# Teaching a Small Helical Binder to Fit a Mixed Greasy and Polar Edge

The surface covered here is an edge of a target protein, where exposed strands meet loops from both chain ends. It is mostly greasy, with aromatic and aliphatic side chains, but polar backbone groups and a serine lie among them. The target is a dCTP deaminase from an archaeon, and the binder is a 94-residue helical minibinder.

No laboratory binding measurement enters this account: every structure, and every effect of a swap, is a computed prediction.

Target sequence: MIVSGRELVKFVENLIYEKRQVKGYEIDLTLRDIYEMEGKGSLDFGGSEYMASDRSRIEPVKRSEEGYGWWYLKPKTYLITLNETVKKGFIYFISPHPRLLRAGATHPTLVTMDWNPDYVLPLDVSEMGLNLKENARVSKLFALRIQI

Starting binder sequence: HKKYKDMTKREKSIFEQAEELFREVRELAKKRDPNLIQLQQFVLMVILLLLFIIDPSLGREVRRLIRKLDNPFITQEEIDELIEEVKKIIERMQ

Predicted structure:
């Protein structure tokens, strides 16, 4: 059974603007932070030689003192975080917003039981680059009620 | 191919959930709302995976349809075609 947006909203915290984010069957999720990866990682079978790539937060550039800032991104993979917390309750899908795809970037569609602002997504930016604003609606959340 | 009458109690529960999801995706498709296309894609993928769990002999057909669904720019018309293909699989299993 597909979970309605009115039911979903009960499981989601830290919405920026509920009236614009909550749809009939989905909730738009918003960009929090962008990180640049700073070094080569490594991965092995056992984990003793595992090394995550170092990352650094990119400060958004404000065009005015009262506005939200912008990121001016190059064609590469970044790490991003989202503002919203999604509480356990359903099987959730977090997919790239269609506007993100049309603007020339993507992230993986995730299947998850929860989400929080500490979780990261890789963001792949096309050869044309991409400008993202603070709180841009970069993802969509939907849920299914399935019992196996 | 496996039939509903020959399914276990667990398999019947999974099949009934696939049928309910299928009814819901058809209702979404009637809305003709471009903002609901991604939801329709993933619901169809879930239906196919549920059917595969019940009857692994569907593997080639499920894989083919999932490849068609794995299109970030899929159109509502392409979804309509895939809905008809999934309908045929469900009908064979009933």
């Amino acid at each position: 059974m597909i979970v309605s947006g009115r039911e979903l909203v009960k499981f989601v915290e830290n919405l920026i603007y509920e009236k614009r984010q909550v749809k009939g069957y989905e909730i738009d999720l918003t960009l929090r932070d962008i990180y640049e990866m700073e070094g080569k990682g490594s991965l092995d079978f056992g984990g003793s030689e595992y090394m995550a790539s170092d990352r650094s937060r990119i400060e958004p550039v404000k065009r005015s003192e009262e506005g939200y800032g912008w990121w001016y991104l190059k064609p590469k993979t970044y790490l991003i975080t989202l503002n919203e917390t999604v509480k356990k309750g359903f099987i959730y899908f977090i997919s790239p917003h269609p506007r993100l795809l049309r603007a020339g970037a993507t992230h993986p569609t995730l299947v998850t039981m929860d989400w929080n602002p500490d979780y990261v997504l890789p963001l792949d930016v096309s050869e044309m680059g991409l400008n993202l604003k603070e709180n841009a609606r970069v993802s969509k959340l939907f849920a299914l009620r399935i019992q196996i | 191919h496996k039939k509903y009458k020959d399914m276990t109690k667990r398999e019947k529960s999974i099949f009934e959930q696939a049928e309910e999801l299928f009814r819901e995706v058809r209702e979404l498709a009637k809305k003709r709302d471009p903002n609901l296309i991604q939801l329709q894609q993933f619901v169809l993928m879930v239906i196919l995976l549920l059917l595969f769990i019940i009857d692994p002999s569907l593997g080639r057909e499920v894989r083919r349809l999932i490849r068609k669904l794995d299109n970030p720019f899929i159109t509502q018309e392409e979804i309509d075609e895939l809905i008809e293909e999934v309908k045929k699989i469900i009908e064979r299993m009933q």

Two binder helices do most of the modelled work. On helix 1, Q17 hydrogen-bonds to the backbone of the target's Q147, L21 rests against M1 and I146, E24 hydrogen-bonds to the backbone of I2, and L28 meets I2 and Y25. On helix 2, Q38, L39, F42, V43, V46 and L50 run across the target's strands and its last residues. This starting design is the first reference; each candidate is compared with the reference of the moment and replaces it only if it ranks better.

## V46Q

Binder V46, on helix 2, is a small greasy residue lying against the target's L144. The swap puts a longer, polar glutamine there. The candidate ranks worse, so the reference stays. Q46 actually touches more, reaching F93, L144 and I146, so contact alone does not explain the result. A likely reason is that a polar amide gains little among greasy neighbors.

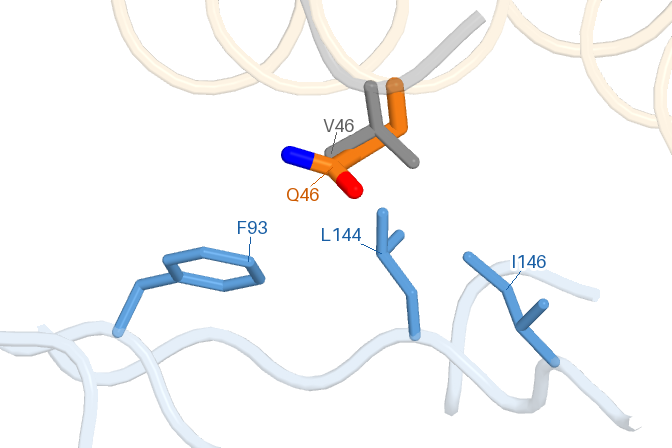
Close-up of V46Q with target residues F93, L144 and I146; the old side chain is gray, the new one orange and the target blue. Throughout, dashed lines are the polar contacts of just the one model drawn; a bond that most other predictions lack is treated as absent in the text.

## F42A and V46S

Two helix 2 residues shrink together. F42 is a large aromatic against the target's S95, T109 and F142, and V46 still sits on L144. This candidate outperforms the reference in silico and becomes the new reference. A42 now rests on F93 and F142, while S46 makes only marginal contact. Binder Q38 gives up its hydrogen bond to S95 but meets F142, and L50 adds I146. Relief of crowding may be the reason, though the pair cannot show which swap matters.

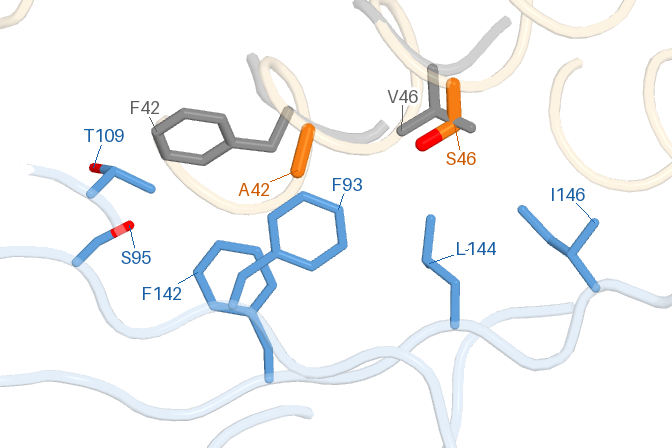
Close-up of F42A and V46S with target residues F93, S95, T109, F142, L144 and I146.

## S46L

S46 now only grazes F93, L144 and I146 on the target. Leucine would offer this greasy patch more to hold. Predicted binding is far weaker, and S46 is kept. L46 does settle on L144 and I146, but binder L50 loses I146. Size is the plausible problem: the larger side chain seems to displace a neighbor's contact.

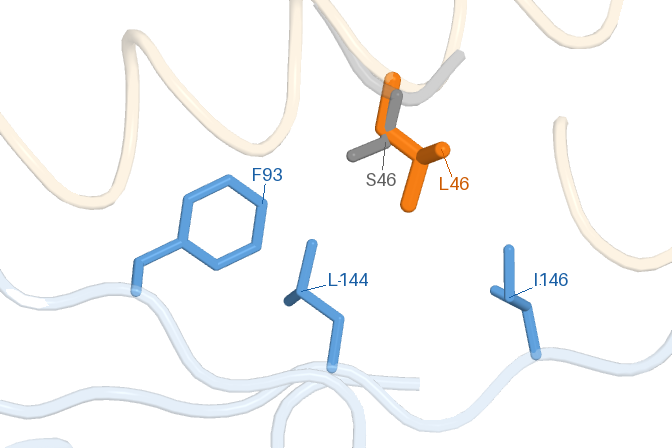
Close-up of S46L with target residues F93, L144 and I146.

## E24I

On helix 1, E24 lies against the target's M1 and I2, and its side chain hydrogen-bonds to the backbone of I2. Isoleucine is greasy, like those two neighbors, but cannot form that bond. The candidate ranks far lower and is dropped. I24 has no reliably modelled position, so its contacts cannot be read. Loss of the hydrogen bond is the simplest explanation.

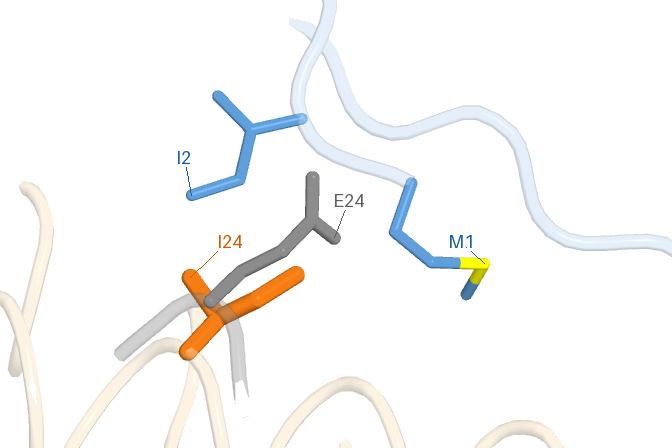
Close-up of E24I with target residues M1 and I2.

## R10F

R10, near the start of helix 1, makes only slight contact with the target's I148. Phenylalanine trades its charge for an aromatic ring. This is a poorer predicted binder, and R10 remains. F10 does gain I148, yet L21 loses I146 and L50 loses I148. The bulky ring probably takes space that the two leucines were using.

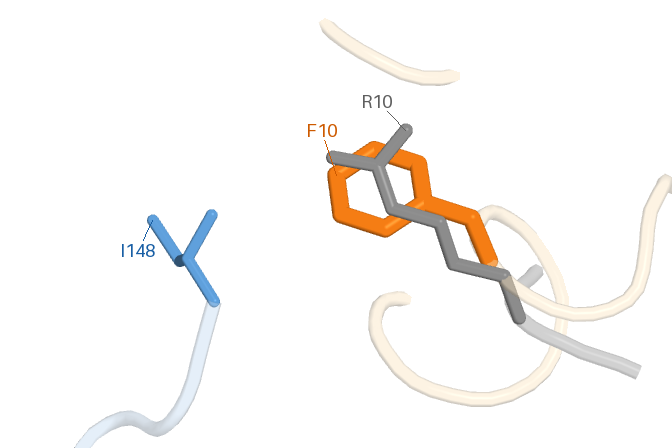
Close-up of R10F with target residue I148.

## Q17H and L50I

Q17's side chain hydrogen-bonds to the backbone of the target's Q147, and L50, across on helix 2, packs against I146 and I148. Histidine and isoleucine replace them. The candidate underperforms the reference by a wide margin in silico, so both swaps are discarded. Neither new side chain is placed with confidence. The loss may reflect a broken polar contact, a poorer greasy fit, or both; the pair does not separate them.

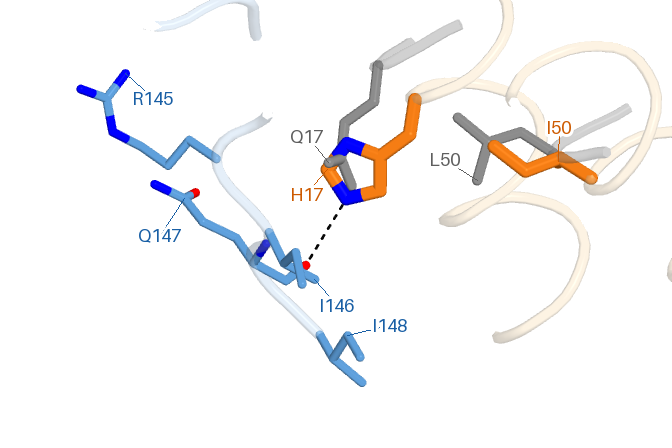
Close-up of Q17H and L50I with target residues R145, I146, Q147 and I148.

## L21F and L39F

Two leucines become phenylalanines. L21 touches the target's M1 and I146; L39, on helix 2, touches I2, Y25 and F142. Predicted binding is much weaker, and the reference is unchanged. Both rings keep the old contacts and add L144, but L50 loses I146. Extra bulk in a filled area is a reasonable suspect, with the blame unassigned between the two.

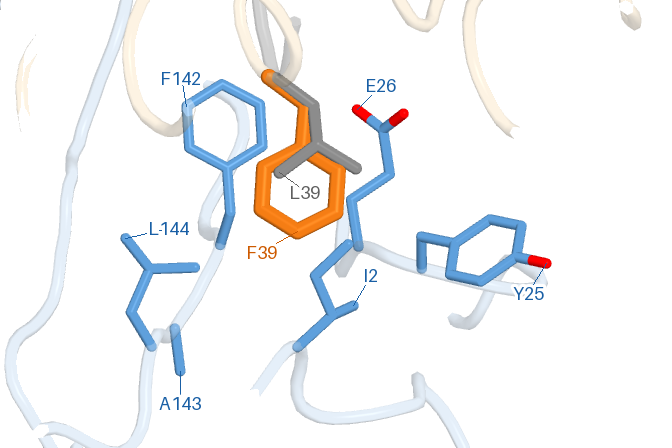
Close-up of L39F with target residues I2, Y25, E26, F142, A143 and L144.

## Q17T and S46K

Q17 again supplies the hydrogen bond to the backbone of Q147, and S46 makes its light contacts with F93, L144 and I146. Threonine is shorter than glutamine; lysine is long and charged. The candidate ranks far worse and goes no further. Neither replacement has a dependable modelled position. Threonine may be too short to keep the bond, and lysine's charge suits a greasy patch poorly, but their shares are unknown.

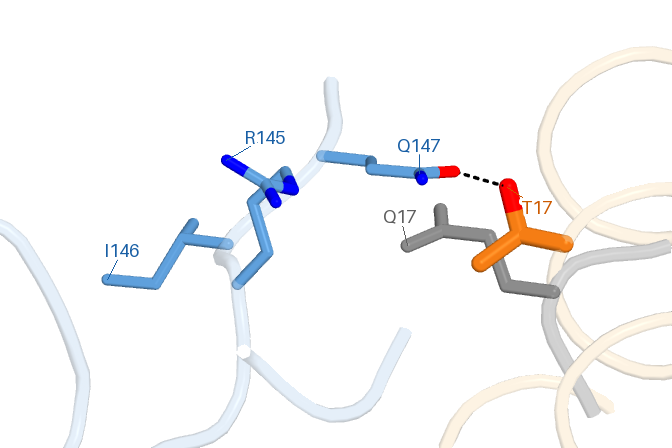
Close-up of Q17T with target residues R145, I146 and Q147.

## L21R and L50M

L21 holds the target's M1 and I146, while L50 holds I146 and I148. Arginine brings a positive charge to the first position; methionine keeps the second greasy but more flexible. This is a far poorer predicted binder, and both leucines stay. The model is unsure where either new side chain lies. Charge placed among greasy residues is the likelier fault, though the pairing leaves that open.

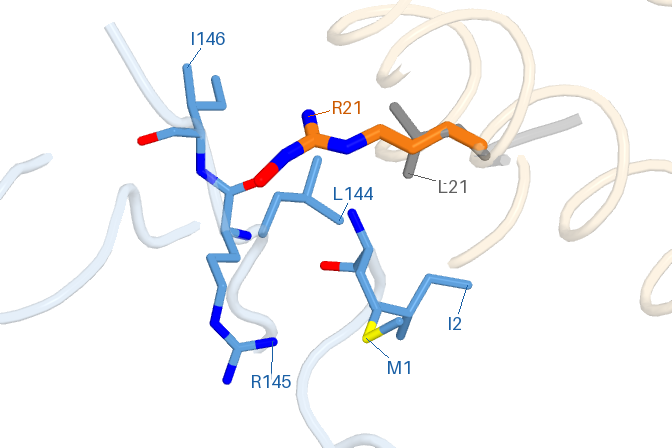
Close-up of L21R with target residues M1, I2, L144, R145 and I146.

## L21Q

Here L21 changes alone, from its greasy hold on M1 and I146 to a polar, uncharged glutamine. The candidate ranks worse, and the reference stands. Q21 keeps only a faint touch on the same two target residues, and L50 loses I146. A polar side chain probably gains too little from this greasy spot.

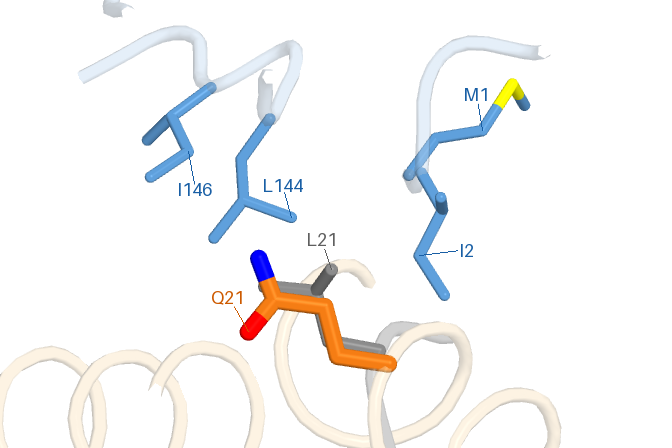
Close-up of L21Q with target residues M1, I2, L144 and I146.

## A42H

A42, the small residue carried forward on helix 2, rests on the target's F93 and F142. Histidine is larger, aromatic and able to hydrogen-bond. It ranks better and becomes the new reference. H42 keeps both phenylalanines and adds a hydrogen bond to S95. Elsewhere, binder F73 gains L101 and K31 loses Y25. Combining an aromatic ring with a polar group plausibly suits this mixed spot.

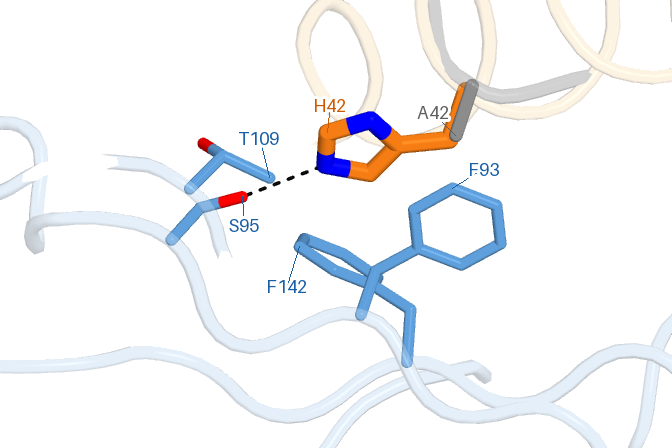
Close-up of A42H with target residues F93, S95, T109 and F142.

## H42P and I79V

H42 touches F93 and F142 and hydrogen-bonds to S95; I79, on helix 4, has no steady contact with the target. Proline and valine replace them. Predicted binding drops sharply, so H42 and I79 remain. P42 retains only F93, and V79 still touches nothing steadily. Proline tends to disrupt helices and cannot replace the lost hydrogen bond, which makes it the likelier cause, though not an isolated one.

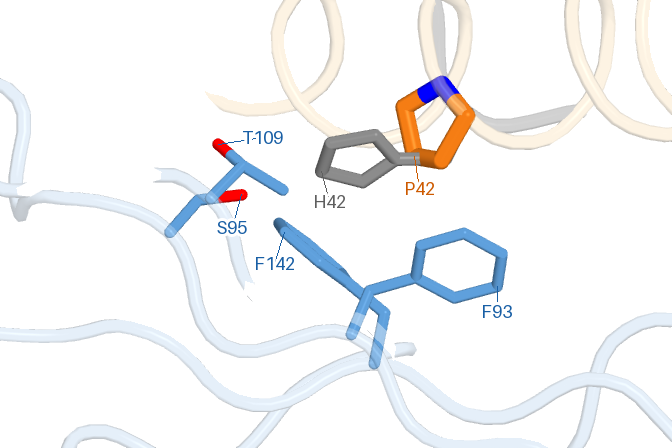
Close-up of H42P with target residues F93, S95, T109 and F142.

## M7F and M45F

Neither methionine, M7 in a loop or M45 on helix 2, steadily touches the target. Both become phenylalanine. The pair outperforms the reference in silico and is carried forward. F45 now packs against the target's F93, while F7 remains without steady contact; L36 loses Y25. The new aromatic pairing at 45 may help, but the contribution of F7 is unresolved.

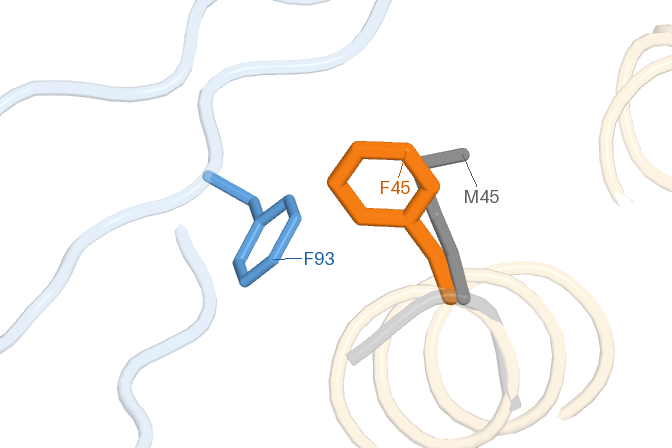
Close-up of M45F with target residue F93.

## R26Q and H42Q

R26, on helix 1, has no steady target contact, whereas H42 holds F93, F142 and S95. Both become glutamine. The candidate ranks far lower and is set aside. Q42 keeps F93 only, and binder F45 and Q17 lose their packing on F93 and Q147. K31 and L36 regain Y25 without rescuing the result. Loss of the histidine ring is a likely factor, but R26Q came with it.

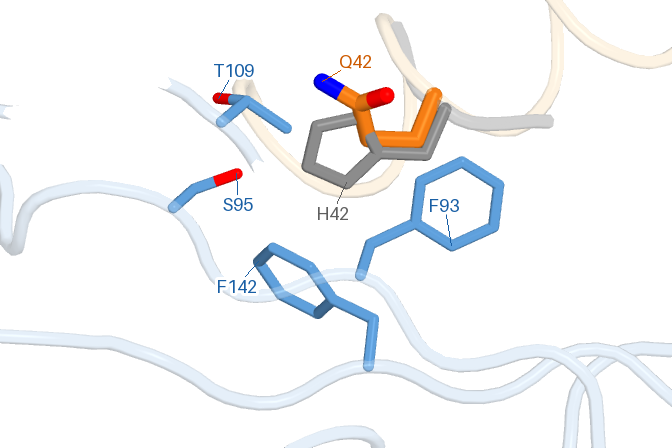
Close-up of H42Q with target residues F93, S95, T109 and F142.

## Q38P and H42N

Q38 hydrogen-bonds to the backbone of the target's P96 and packs on P98 and F142; H42 keeps its place on F93, F142 and S95. Proline and asparagine take over. This candidate is a much poorer predicted binder, and neither swap is kept. P38 loses the hydrogen bond. N42 preserves the one to S95 but drops F142, and F45 loses F93. Proline's strain on the helix and asparagine's lack of a ring could each contribute.

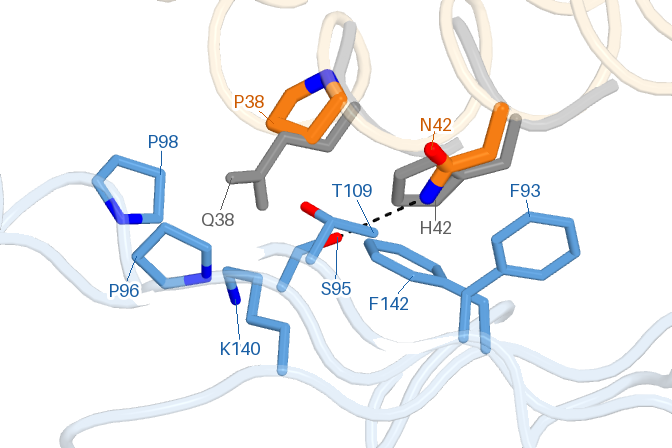
Close-up of Q38P and H42N with target residues F93, S95, P96, P98, T109, K140 and F142.

## L21K and K31A

L21 still packs on M1 and I146, and K31, farther along helix 1, only brushes the target's Y25. Lysine and alanine replace them. Predicted binding is far weaker, and the reference is retained. K21 hydrogen-bonds to the backbone of R145 and keeps I146, but loses M1; A31 has no steady contact. A charge among greasy residues probably costs more than the new bond returns, with K31A a possible contributor.

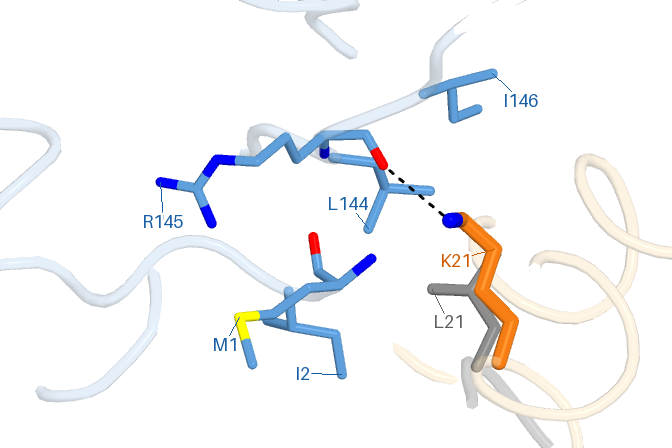
Close-up of L21K with target residues M1, I2, L144, R145 and I146.

## L21A

This swap trims L21 alone, leaving a small greasy residue where leucine covers M1 and I146. The candidate ranks worse and is not adopted. A21 reaches only M1, and L50 loses I146. E20 and E24 gain hydrogen bonds to M1's backbone, yet these do not compensate. Alanine is probably too small to fill the space.

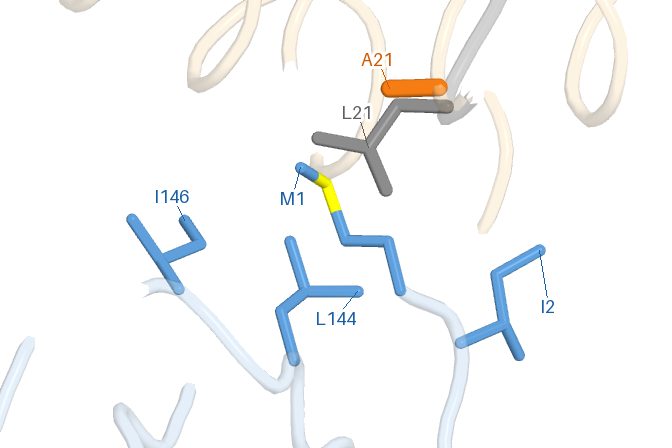
Close-up of L21A with target residues M1, I2, L144 and I146.

## H42Q

Now H42Q stands without R26Q. The histidine packs on F93 and F142 and hydrogen-bonds to S95. On its own, the swap ranks far worse, so H42 stays. Q42 still packs on both phenylalanines, but the S95 bond is gone and F45 loses F93. Glutamine is polar but has no ring, which may be why it cannot stand in for histidine.

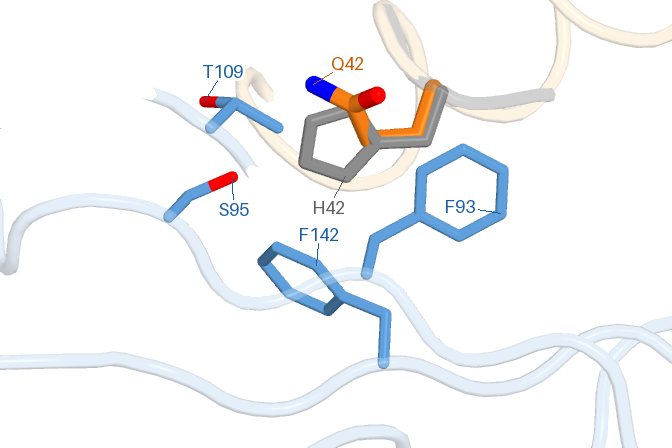
Close-up of H42Q with target residues F93, S95, T109 and F142.

## The design that remains

The overall best is the candidate that brought in M7F and M45F. It differs from the start by M7F, F42H, M45F and V46S, and ranks far better than the start in silico.

Final binder sequence: HKKYKDFTKREKSIFEQAEELFREVRELAKKRDPNLIQLQQHVLFSILLLLFIIDPSLGREVRRLIRKLDNPFITQEEIDELIEEVKKIIERMQ

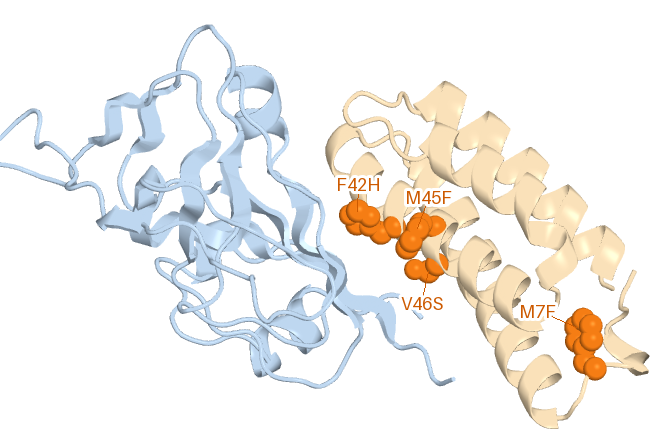
The whole final complex, with the target pale blue, the binder pale orange and the side chains that differ from the start as orange spheres.

## What this target wants from a binder

The predictions favor a greasy core with a few well-placed polar contacts. At 21, leucine suits the target's M1 and I146: alanine and glutamine each rank worse alone, and phenylalanine, arginine and lysine fail in pairs. At 50, leucine also looks best kept, though isoleucine and methionine were only tried alongside other swaps. L28, L39 and V43 complete the greasy contact around I2; of these, only L39 was varied, and only in a pair.

Polar side chains matter where they meet the target's backbone. E24 is favored at I2, since isoleucine alone ranks far worse. Q17 at Q147 and Q38 at P96 appear valuable too, but their swaps never came alone.

Position 42 favors an aromatic ring that can also hydrogen-bond, sitting by F93, F142 and S95. Histidine beats alanine and glutamine in direct comparisons. Beside it, phenylalanine at 45 is promising against F93, though it arrived with M7F.

Position 46 favors something small: leucine ranks far worse than serine. More contact is not automatically better, as leucine at 46 and phenylalanine at 10 both show. The predictions advise against extra bulk where neighbors already pack, charge in greasy pockets, and proline within the contacting helix.